Antibody Fv designs against a Porticoccaceae formate dehydrogenase

A phenylalanine at the end of a helix, ringed by antibody side chains, marks the site on this target, a formate dehydrogenase from unclassified Porticoccaceae (possibly just one domain of it). All structures and binding effects described here are computed, and none is measured.

Target sequence: MSESKLQRLVDMINQIALNMSANGGEQMVADQVAQHLEKFWAPPMKALITQQPLGVDIGLTPIAQIAVQSLLKIQQAKLD

Starting Fv: VH: QVQLVQSGPEVKKPGASVKVSCKASGYNFTIYYISWVRQAPGQGLEWLGWILAYFDHTNYAQKFQGRVTMTTDTSTSTASMELRSLRSDDTAVYYCARLRYRAIEGGGGPYASWFDPWGQGTLVTVSS VL: DIQMTQSPVSLSASVGDRVTITCRASQSISNDLNWYQQKPGRAPKLLIYYTSRLQTGGPSRFSGRGSETEFSLTISSLQPEDFATYYCQQLFGFPVTFGQGTKLEIK

Structure prediction before any mutation:
């Protein structure tokens, strides 16, 4: 998958997190972003965004980074 | 202002195909699914499926699987729905609608989602 | 598929009446239930989302309640502009499904 596809996914997650922003805590919003991605995104899209090396800055906002971590936990729980 | 503007009415014969377009404006087209819903005369609402731009990620209702194709053109912010092998019972008003979503503060459940706005509708008439 | 059953199918009422419309899901949908209003010749319009949240700018006489499988829409004092068809909708599972509609007519 090309770098342009990853950058599009990063842009999408950042904008989804912005649209879901609320007066609640950052973790709560991030968890709800993760639920959105899990429900609506195709498996290859979710795989690409969750399989990036730890600590590499791909351009996710702080809330979006937490959302990707939450999504990864959801996916790992399904394997267990 | 957020708007969805649909193509004009169509009259088709059984066995033909129809393509209805939906032009979006006033928001970021690429982060929201566009849903397609139809309403036969005097009847209720029936969901056909939806599409997300960029990846053309679709989810079709099983009833329409194999007969429907949804596409997007991000350069014109336009979604299209093609329904093939038309029958008389496909006569309906076809709507596009944006899937909207928001975090729910203080709730125990997931985020909320709904359709807003809707296009004005496109009448498709299938008759011999 | 998750079936959404509305009751009543049709209702006649007078201006000023309190009206309640119910919507039943064939399985739990948590609170993922929306209500739409549709006037003749017009597209549906969001009225209430997530069971009870009134759309911004919507009239306060509309309220929603329920959870899981049982939901209702109440109009506390019916106005002339409220005569329309009302649809509930679930977005919990796929395919997305609507109730069959409740037509509210002036008496």
């Amino acid at each position: 998958m090309s770098e342009s596809k990853l950058q599009r996914l990063v842009d999408m997650i950042n904008q989804i997190a912005l649209n879901m922003s609320a007066n609640g805590g950052e973790q709560m919003v991030a968890d709800q972003v993760a639920q959105h991605l899990e429900k609506f995104w195709a498996p290859p899209m979710k795989a690409l965004i969750t399989q990036q090396p730890l600590g590499v800055d791909i351009g996710l906002t702080p809330i979006a980074q937490i959302a990707v971590q939450s999504l990864l936990k959801i996916q790992q729980a399904k394997l267990d | 202002q957020v708007q969805l503007v649909q193509s004009g009415p169509e009259v088709k014969k059984p066995g033909a195909s129809v393509k209805v377009s939906c032009k979006a404006s006033g928001y970021n087209f690429t982060i929201y699914y566009i849903s397609w819903v139809r309403q036969a005369p005097g009847q209720g609402l029936e969901w056909l499926g939806w599409i997300l731009a960029y990846f053309d990620h679709t989810n079709y209702a099983q009833k329409f699987q194999g007969r429907v194709t949804m596409t997007t053109d991000t350069s014109t912010s336009t979604a299209s729905m093609e329904l093939r092998s038309l029958r008389s019972d496909d006569t309906a008003v076809y709507y596009c609608a944006r899937l909207r979503y928001r975090a729910i503060e203080g709730g125990g459940g997931p985020y909320a989602s709904w359709f807003d706005p809707w296009g004005q509708g496109t009448l498709v008439t299938v008759s011999s | 598929d998750i079936q959404m059953t509305q009751s009543p199918v049709s209702l006649s009422a007078s201006v000023g009446d309190r009206v309640t419309i119910t919507c039943r899901a064939s399985q739990s949908i948590s609170n993922d239930l929306n209500w739409y209003q549709q006037k003749p010749g017009r597209a549906p319009k969001l009225l209430i989302y997530y069971t009870s949240r009134l759309q911004t700018g919507g009239p306060s006489r509309f309220s929603g309640r329920g959870s899981e499988t049982e939901f209702s829409l109440t109009i506390s004092s019916l106005q002339p502009e409220d005569f329309a068809t009302y649809y509930c909708q679930q977005l919990f599972g796929f395919p997305v499904t609507f109730g069959q509609g409740t037509k509210l007519e002036i008496k």

Numbering is sequential along each chain. Antibody residues are labelled heavy or light, and all others belong to the target. At the start, heavy Tyr33, Trp50, Leu99 and Tyr111 and light Phe94 surround that phenylalanine, Phe40. The light chain also holds Lys39, while CDR-H1 and CDR-H2 lie along the helix bearing Met12.

Design 1. Heavy p.Asn28Val, p.Ile31Ser and p.Tyr33Phe, all in CDR-H1, are together predicted to improve binding over the start. Heavy Val28 packs against Gln15 where asparagine made a hydrogen bond. Heavy Ser31 gives up Met12, keeps Gln15 and hydrogen-bonds to Asn19. Heavy Phe33 still rests on Phe40 but loses the hydroxyl's bond to its backbone. Elsewhere, heavy Tyr32 gains packing on Asn19, heavy Tyr101 a hydrogen bond to it, and heavy Leu52 contact with Trp41. A closer fit around Asn19 may outweigh the lost bonds, though no single mutation can be credited. This becomes the running best.

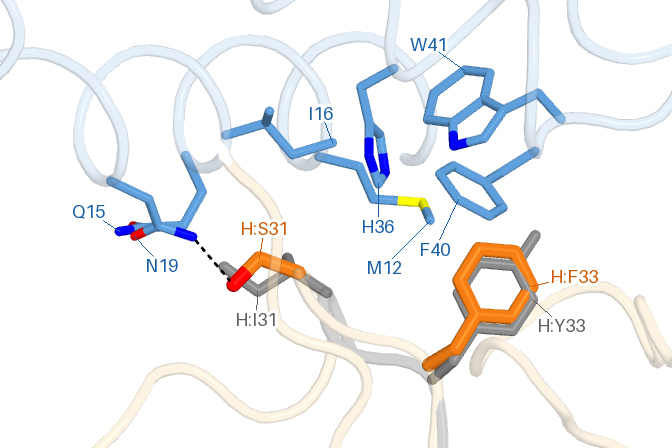
Heavy p.Ile31Ser and p.Tyr33Phe near Gln15, Asn19 and Phe40, with old side chains gray, new ones orange and target residues blue. In every panel, a dashed line is a polar contact in that particular model; some don't hold up in repeat predictions, and the text doesn't count them.

Design 2. Heavy p.Val28His, p.His57Trp and p.Gly107Tyr give a predicted loss against the running best. Heavy His28 keeps the Gln15 contact, and heavy Tyr107 finds no steady partner. In CDR-H2, heavy His57 hydrogen-bonds to the backbone of Phe40 and Ala42 and packs against Trp41, Ala42 and Met45. Tryptophan retains only the packing on Ala42 and Met45. The missing bonds are a plausible cause, although CDR-H3 contacts also shift.

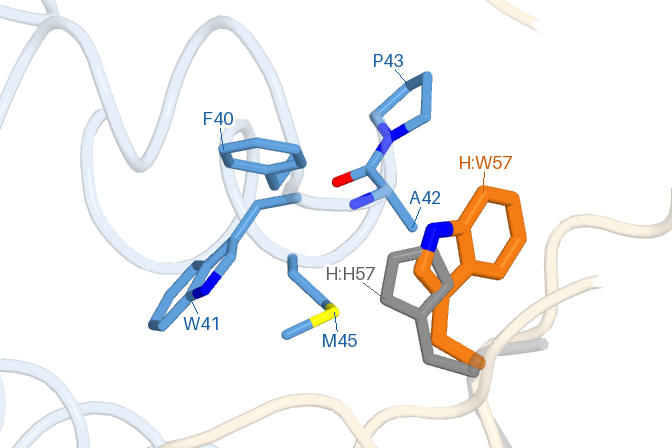
Heavy p.His57Trp beside Phe40, Trp41, Ala42 and Met45.

Design 3. Light p.Phe92Ile is expected to reduce affinity sharply. This CDR-L3 phenylalanine only grazes Lys39 in the running best, yet the variant cannot be placed on the target with confidence. So small a contact does not explain the result; a β-branched side chain may distort the loop beside Lys39.

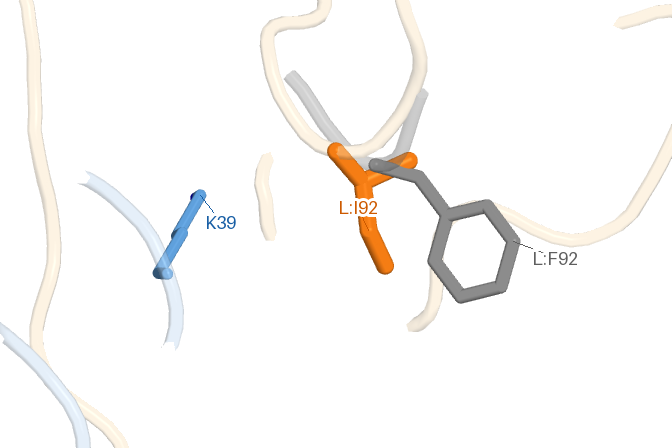
Light p.Phe92Ile next to Lys39.

Design 4. With heavy p.Tyr32Val, p.Gly107Ser and p.Pro110Phe, predicted binding is much weaker. No reliable complex emerges. Heavy Tyr32 packs against Asn19 in the running best, whereas heavy Gly107 has no steady contact and heavy Pro110 just brushes Gln35. Removing the ring could be responsible, as could reshaping CDR-H3 at a glycine and a proline.

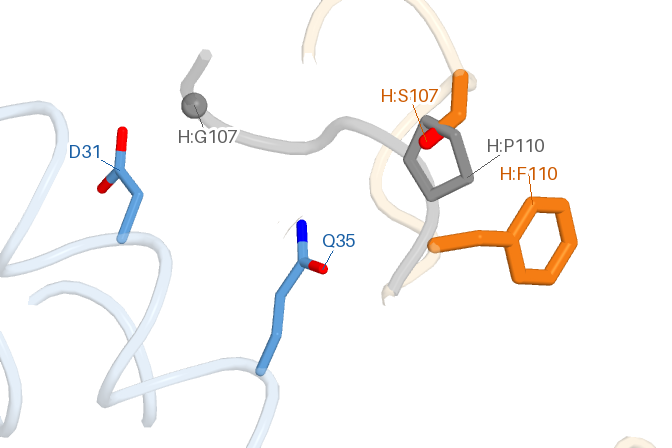
Heavy p.Gly107Ser and p.Pro110Phe near Asp31 and Gln35, laid onto the earlier design's pose.

Design 5. The pair heavy p.Thr30Asn and light p.Leu91Ile is inferior by the score. Its binding mode is uncertain. Heavy Thr30 makes only marginal contact with Met12, but light Leu91 hydrogen-bonds to Lys39 through its backbone. Isoleucine has the same backbone atoms, so any harm there would be indirect, perhaps from branching that displaces them.

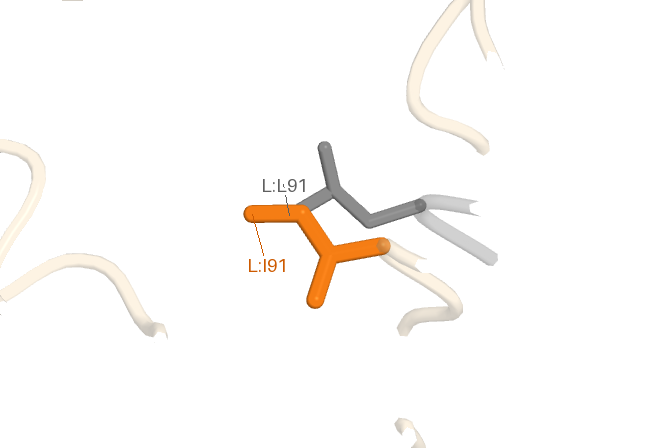
Light p.Leu91Ile, with no target residue near enough to be drawn.

Design 6. Light p.Asp32Tyr and p.Phe92Pro bring a large predicted loss. The model settles on no trustworthy pose. Tyrosine cannot reproduce the salt bridge from light Asp32, in CDR-L1, to Lys39, and proline constrains the CDR-L3 backbone beside the same lysine. Either could undo the light chain's hold.

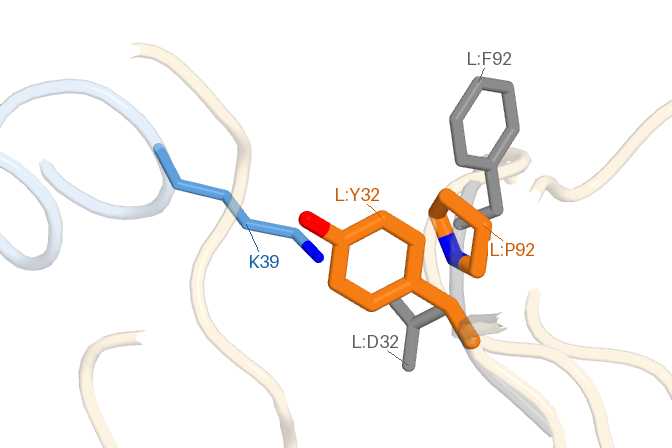
Light p.Asp32Tyr and p.Phe92Pro around Lys39, laid onto the earlier design's pose.

Design 7. Heavy p.Tyr32Ser and p.Gly108Leu are predicted to impair binding severely. Again the placement is unreliable. Serine lacks the ring that covers Asn19, and leucine adds bulk where the backbone of heavy Gly108 comes close enough to hydrogen-bond to Gln35. Both replacements of heavy Tyr32 accompany large predicted losses, but neither is isolated.

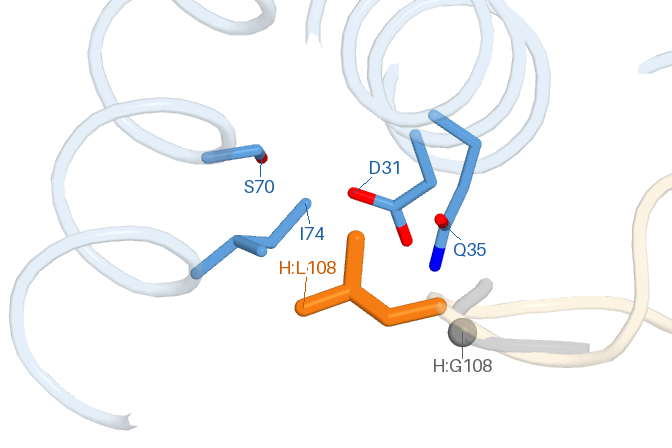
Heavy p.Gly108Leu with Asp31, Gln35, Ser70 and Ile74.

Design 8. For heavy p.Ser31Ala with p.Arg100Asp, predicted binding is stronger. Heavy Ala31 keeps the packing on Gln15 and drops the hydrogen bond to Asn19, which therefore seems dispensable. Heavy position 100, in CDR-H3, has no steady target contact as either arginine or aspartate. The contacts leave the gain unexplained, though the charge reversal might alter loop shape or electrostatics. Both mutations enter the running best.

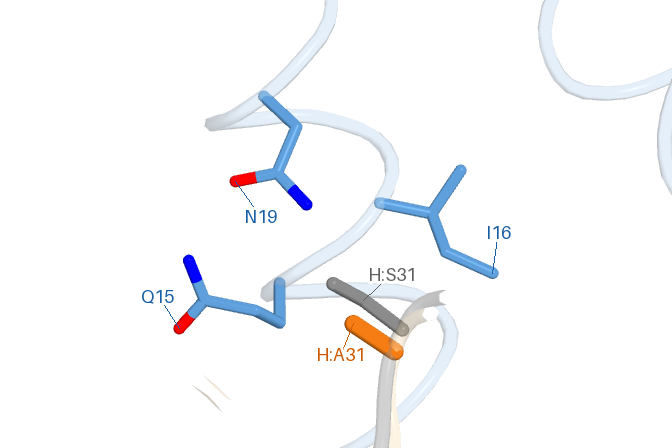
Heavy p.Ser31Ala facing Gln15, Ile16 and Asn19.

Design 9. Heavy p.Ala112Gly is expected to enhance affinity. Neither residue makes steady contact with the target, but the adjacent heavy Ser113 now packs against Phe40. Glycine's backbone freedom probably lets this end of CDR-H3 settle against the ring. The mutation is carried forward in the running best.

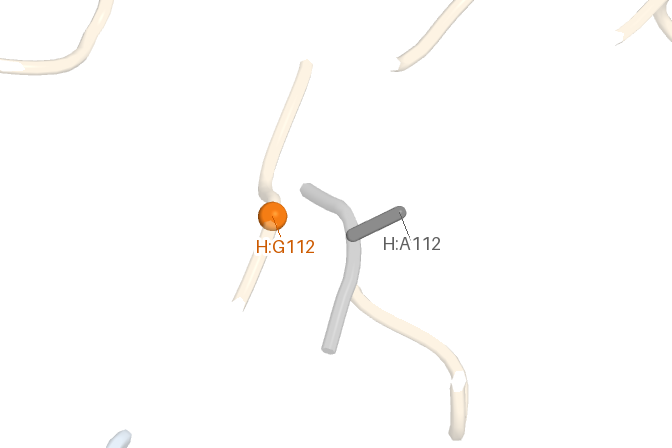
Heavy p.Ala112Gly, with no target residue within drawing range.

Design 10. Heavy p.Thr30Met and p.Gly107Asp with light p.Phe92Leu leave predicted binding about the same. Heavy Met30 reaches Asp11 and Met12, and heavy Tyr111 picks up Gln32. Heavy Asp107 skims Asn23 where glycine skimmed Met28. Light Leu92 stays at the fringe of Lys39, suggesting that this position needs no aromatic ring and that isoleucine's shape was the difficulty in design 3. The mutations are not kept.

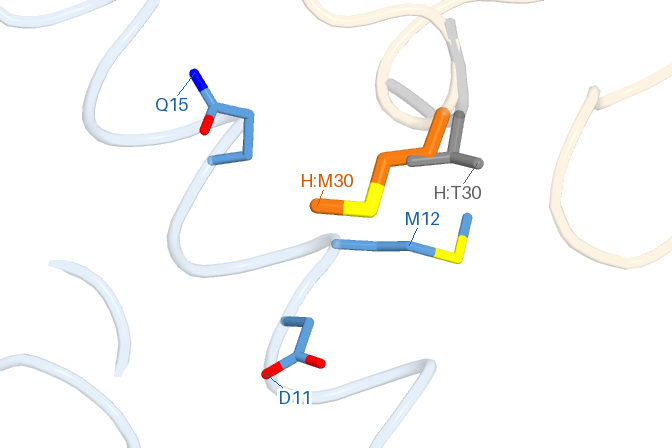
Heavy p.Thr30Met alongside Asp11, Met12 and Gln15.

Design 11. Heavy p.His57Val is predicted to impair binding. Valine touches only Ala42, losing the bonds to the Phe40 and Ala42 backbone and the packing on Trp41 and Met45. Heavy Tyr111 gains contact with Gln32, evidently without compensating. Read with design 2, this suggests that the exposed target backbone prefers a compact polar ring.

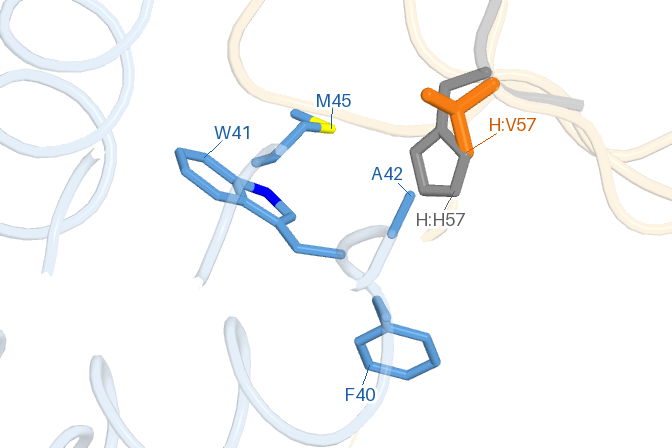
Heavy p.His57Val against Phe40, Trp41, Ala42 and Met45.

Design 12. Heavy p.Tyr111Glu is roughly level with the running best by the score. Glutamate gives up Gln35 and Phe40, keeps both the packing and the hydrogen bond with His36, and adds Met20 and Gln32. The exchange appears to balance, perhaps because the His36 interaction survives. Tyrosine stays.

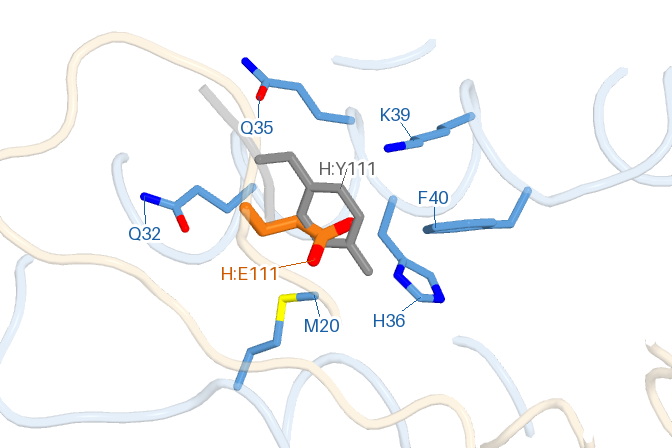
Heavy p.Tyr111Glu among Met20, Gln32, Gln35, His36 and Phe40.

Design 13. Predicted binding is far weaker with heavy p.Tyr101Gly and p.Gly106Trp. No dependable pose is found. Heavy Tyr101 spans two helices, packing against Ile16, Asn19, Met20 and His36 and hydrogen-bonding to Asn19, so glycine would leave a cavity. Tryptophan may also crowd the loop where heavy Gly106 passes Met28.

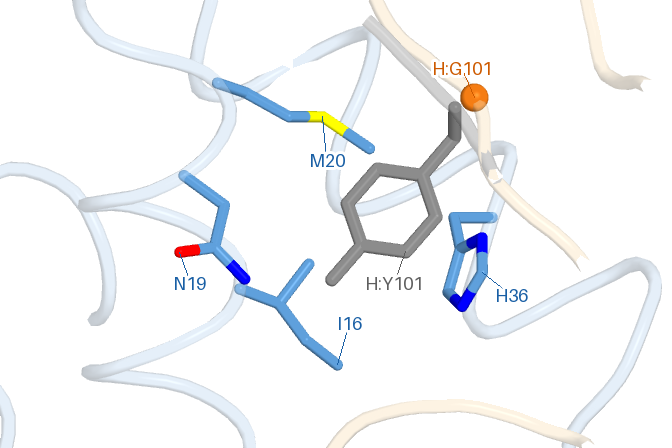
Heavy p.Tyr101Gly amid Ile16, Asn19, Met20 and His36, laid onto the earlier design's pose.

Design 14. Heavy p.Val28Asn, p.Phe33His and p.Tyr101Pro produce a large predicted loss. The complex is poorly defined. Asparagine restores the starting residue beside Gln15, histidine offers Phe40 a smaller and more polar ring, and proline can neither fill the space of heavy Tyr101 nor supply its hydroxyl. That tyrosine, also removed in design 13, is the likeliest cause, though not isolated.

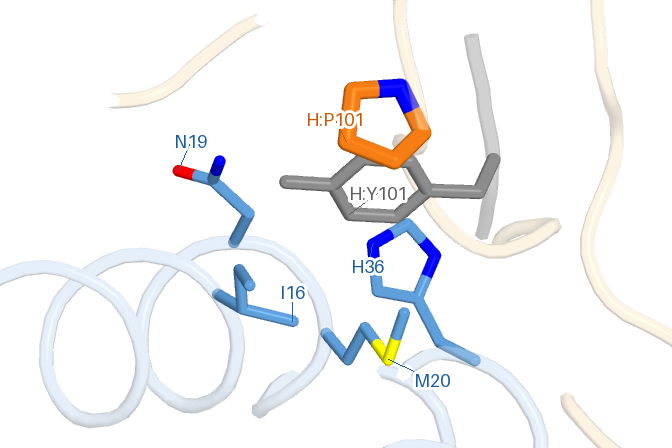
Heavy p.Tyr101Pro near Ile16, Asn19, Met20 and His36.

Design 15. Heavy p.Arg102Glu is expected to reduce affinity greatly. The variant has no convincing pose, although the arginine makes only glancing contact with Gln32. Contacts do not account for this. The arginine may stabilize CDR-H3, or a second acid near heavy Asp100 may be unfavorable.

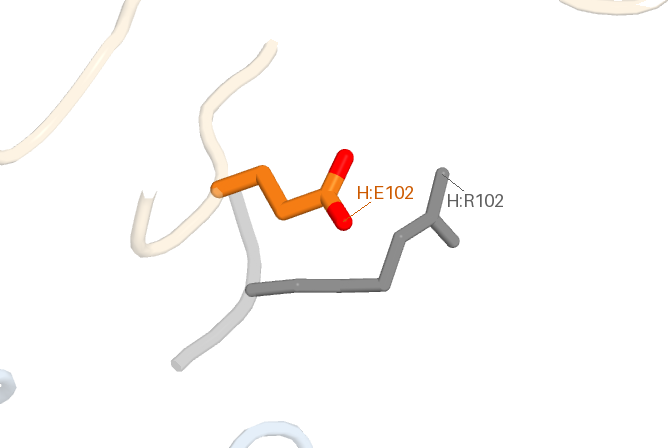
Heavy p.Arg102Glu, with no target residue close enough to show.

The overall best is design 9, which carries heavy p.Asn28Val, p.Ile31Ala, p.Tyr33Phe, p.Arg100Asp and p.Ala112Gly with an unchanged light chain. Its interface is confidently modelled, and its predicted binding is far stronger than the start's.

Final Fv: VH: QVQLVQSGPEVKKPGASVKVSCKASGYVFTAYFISWVRQAPGQGLEWLGWILAYFDHTNYAQKFQGRVTMTTDTSTSTASMELRSLRSDDTAVYYCARLDYRAIEGGGGPYGSWFDPWGQGTLVTVSS VL: DIQMTQSPVSLSASVGDRVTITCRASQSISNDLNWYQQKPGRAPKLLIYYTSRLQTGGPSRFSGRGSETEFSLTISSLQPEDFATYYCQQLFGFPVTFGQGTKLEIK

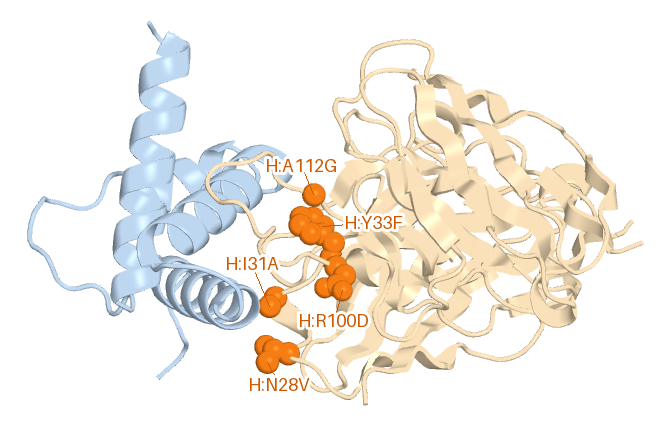
The whole final complex, target pale blue and binder pale orange, with side chains that differ from the start as orange spheres.

The predictions favor a largely hydrophobic collar around Phe40, formed by heavy Phe33, Trp50 and Leu99, with glycine at heavy 112 apparently letting heavy Ser113 join it. They favor histidine at heavy 57 for the Phe40 and Ala42 backbone and, on evidence from combined mutations, tyrosines at heavy 32 and 101 around Asn19 and an acid at light 32 for Lys39. Small nonpolar residues at heavy 28 and 31 suit Gln15. Heavy Leu52, Tyr54 and Phe55 cover the region of Arg8, Leu9 and Met12, but are untested. Heavy 111 accepts tyrosine or glutamate, each bonding to His36.

The predictions argue against isoleucine at light 92 and glutamate at heavy 102. Less directly, they disfavor branching at light 91, proline at light 92, and bulky replacements in the glycine-rich stretch of CDR-H3. Residues with little target contact can still matter greatly here, probably by shaping the loops.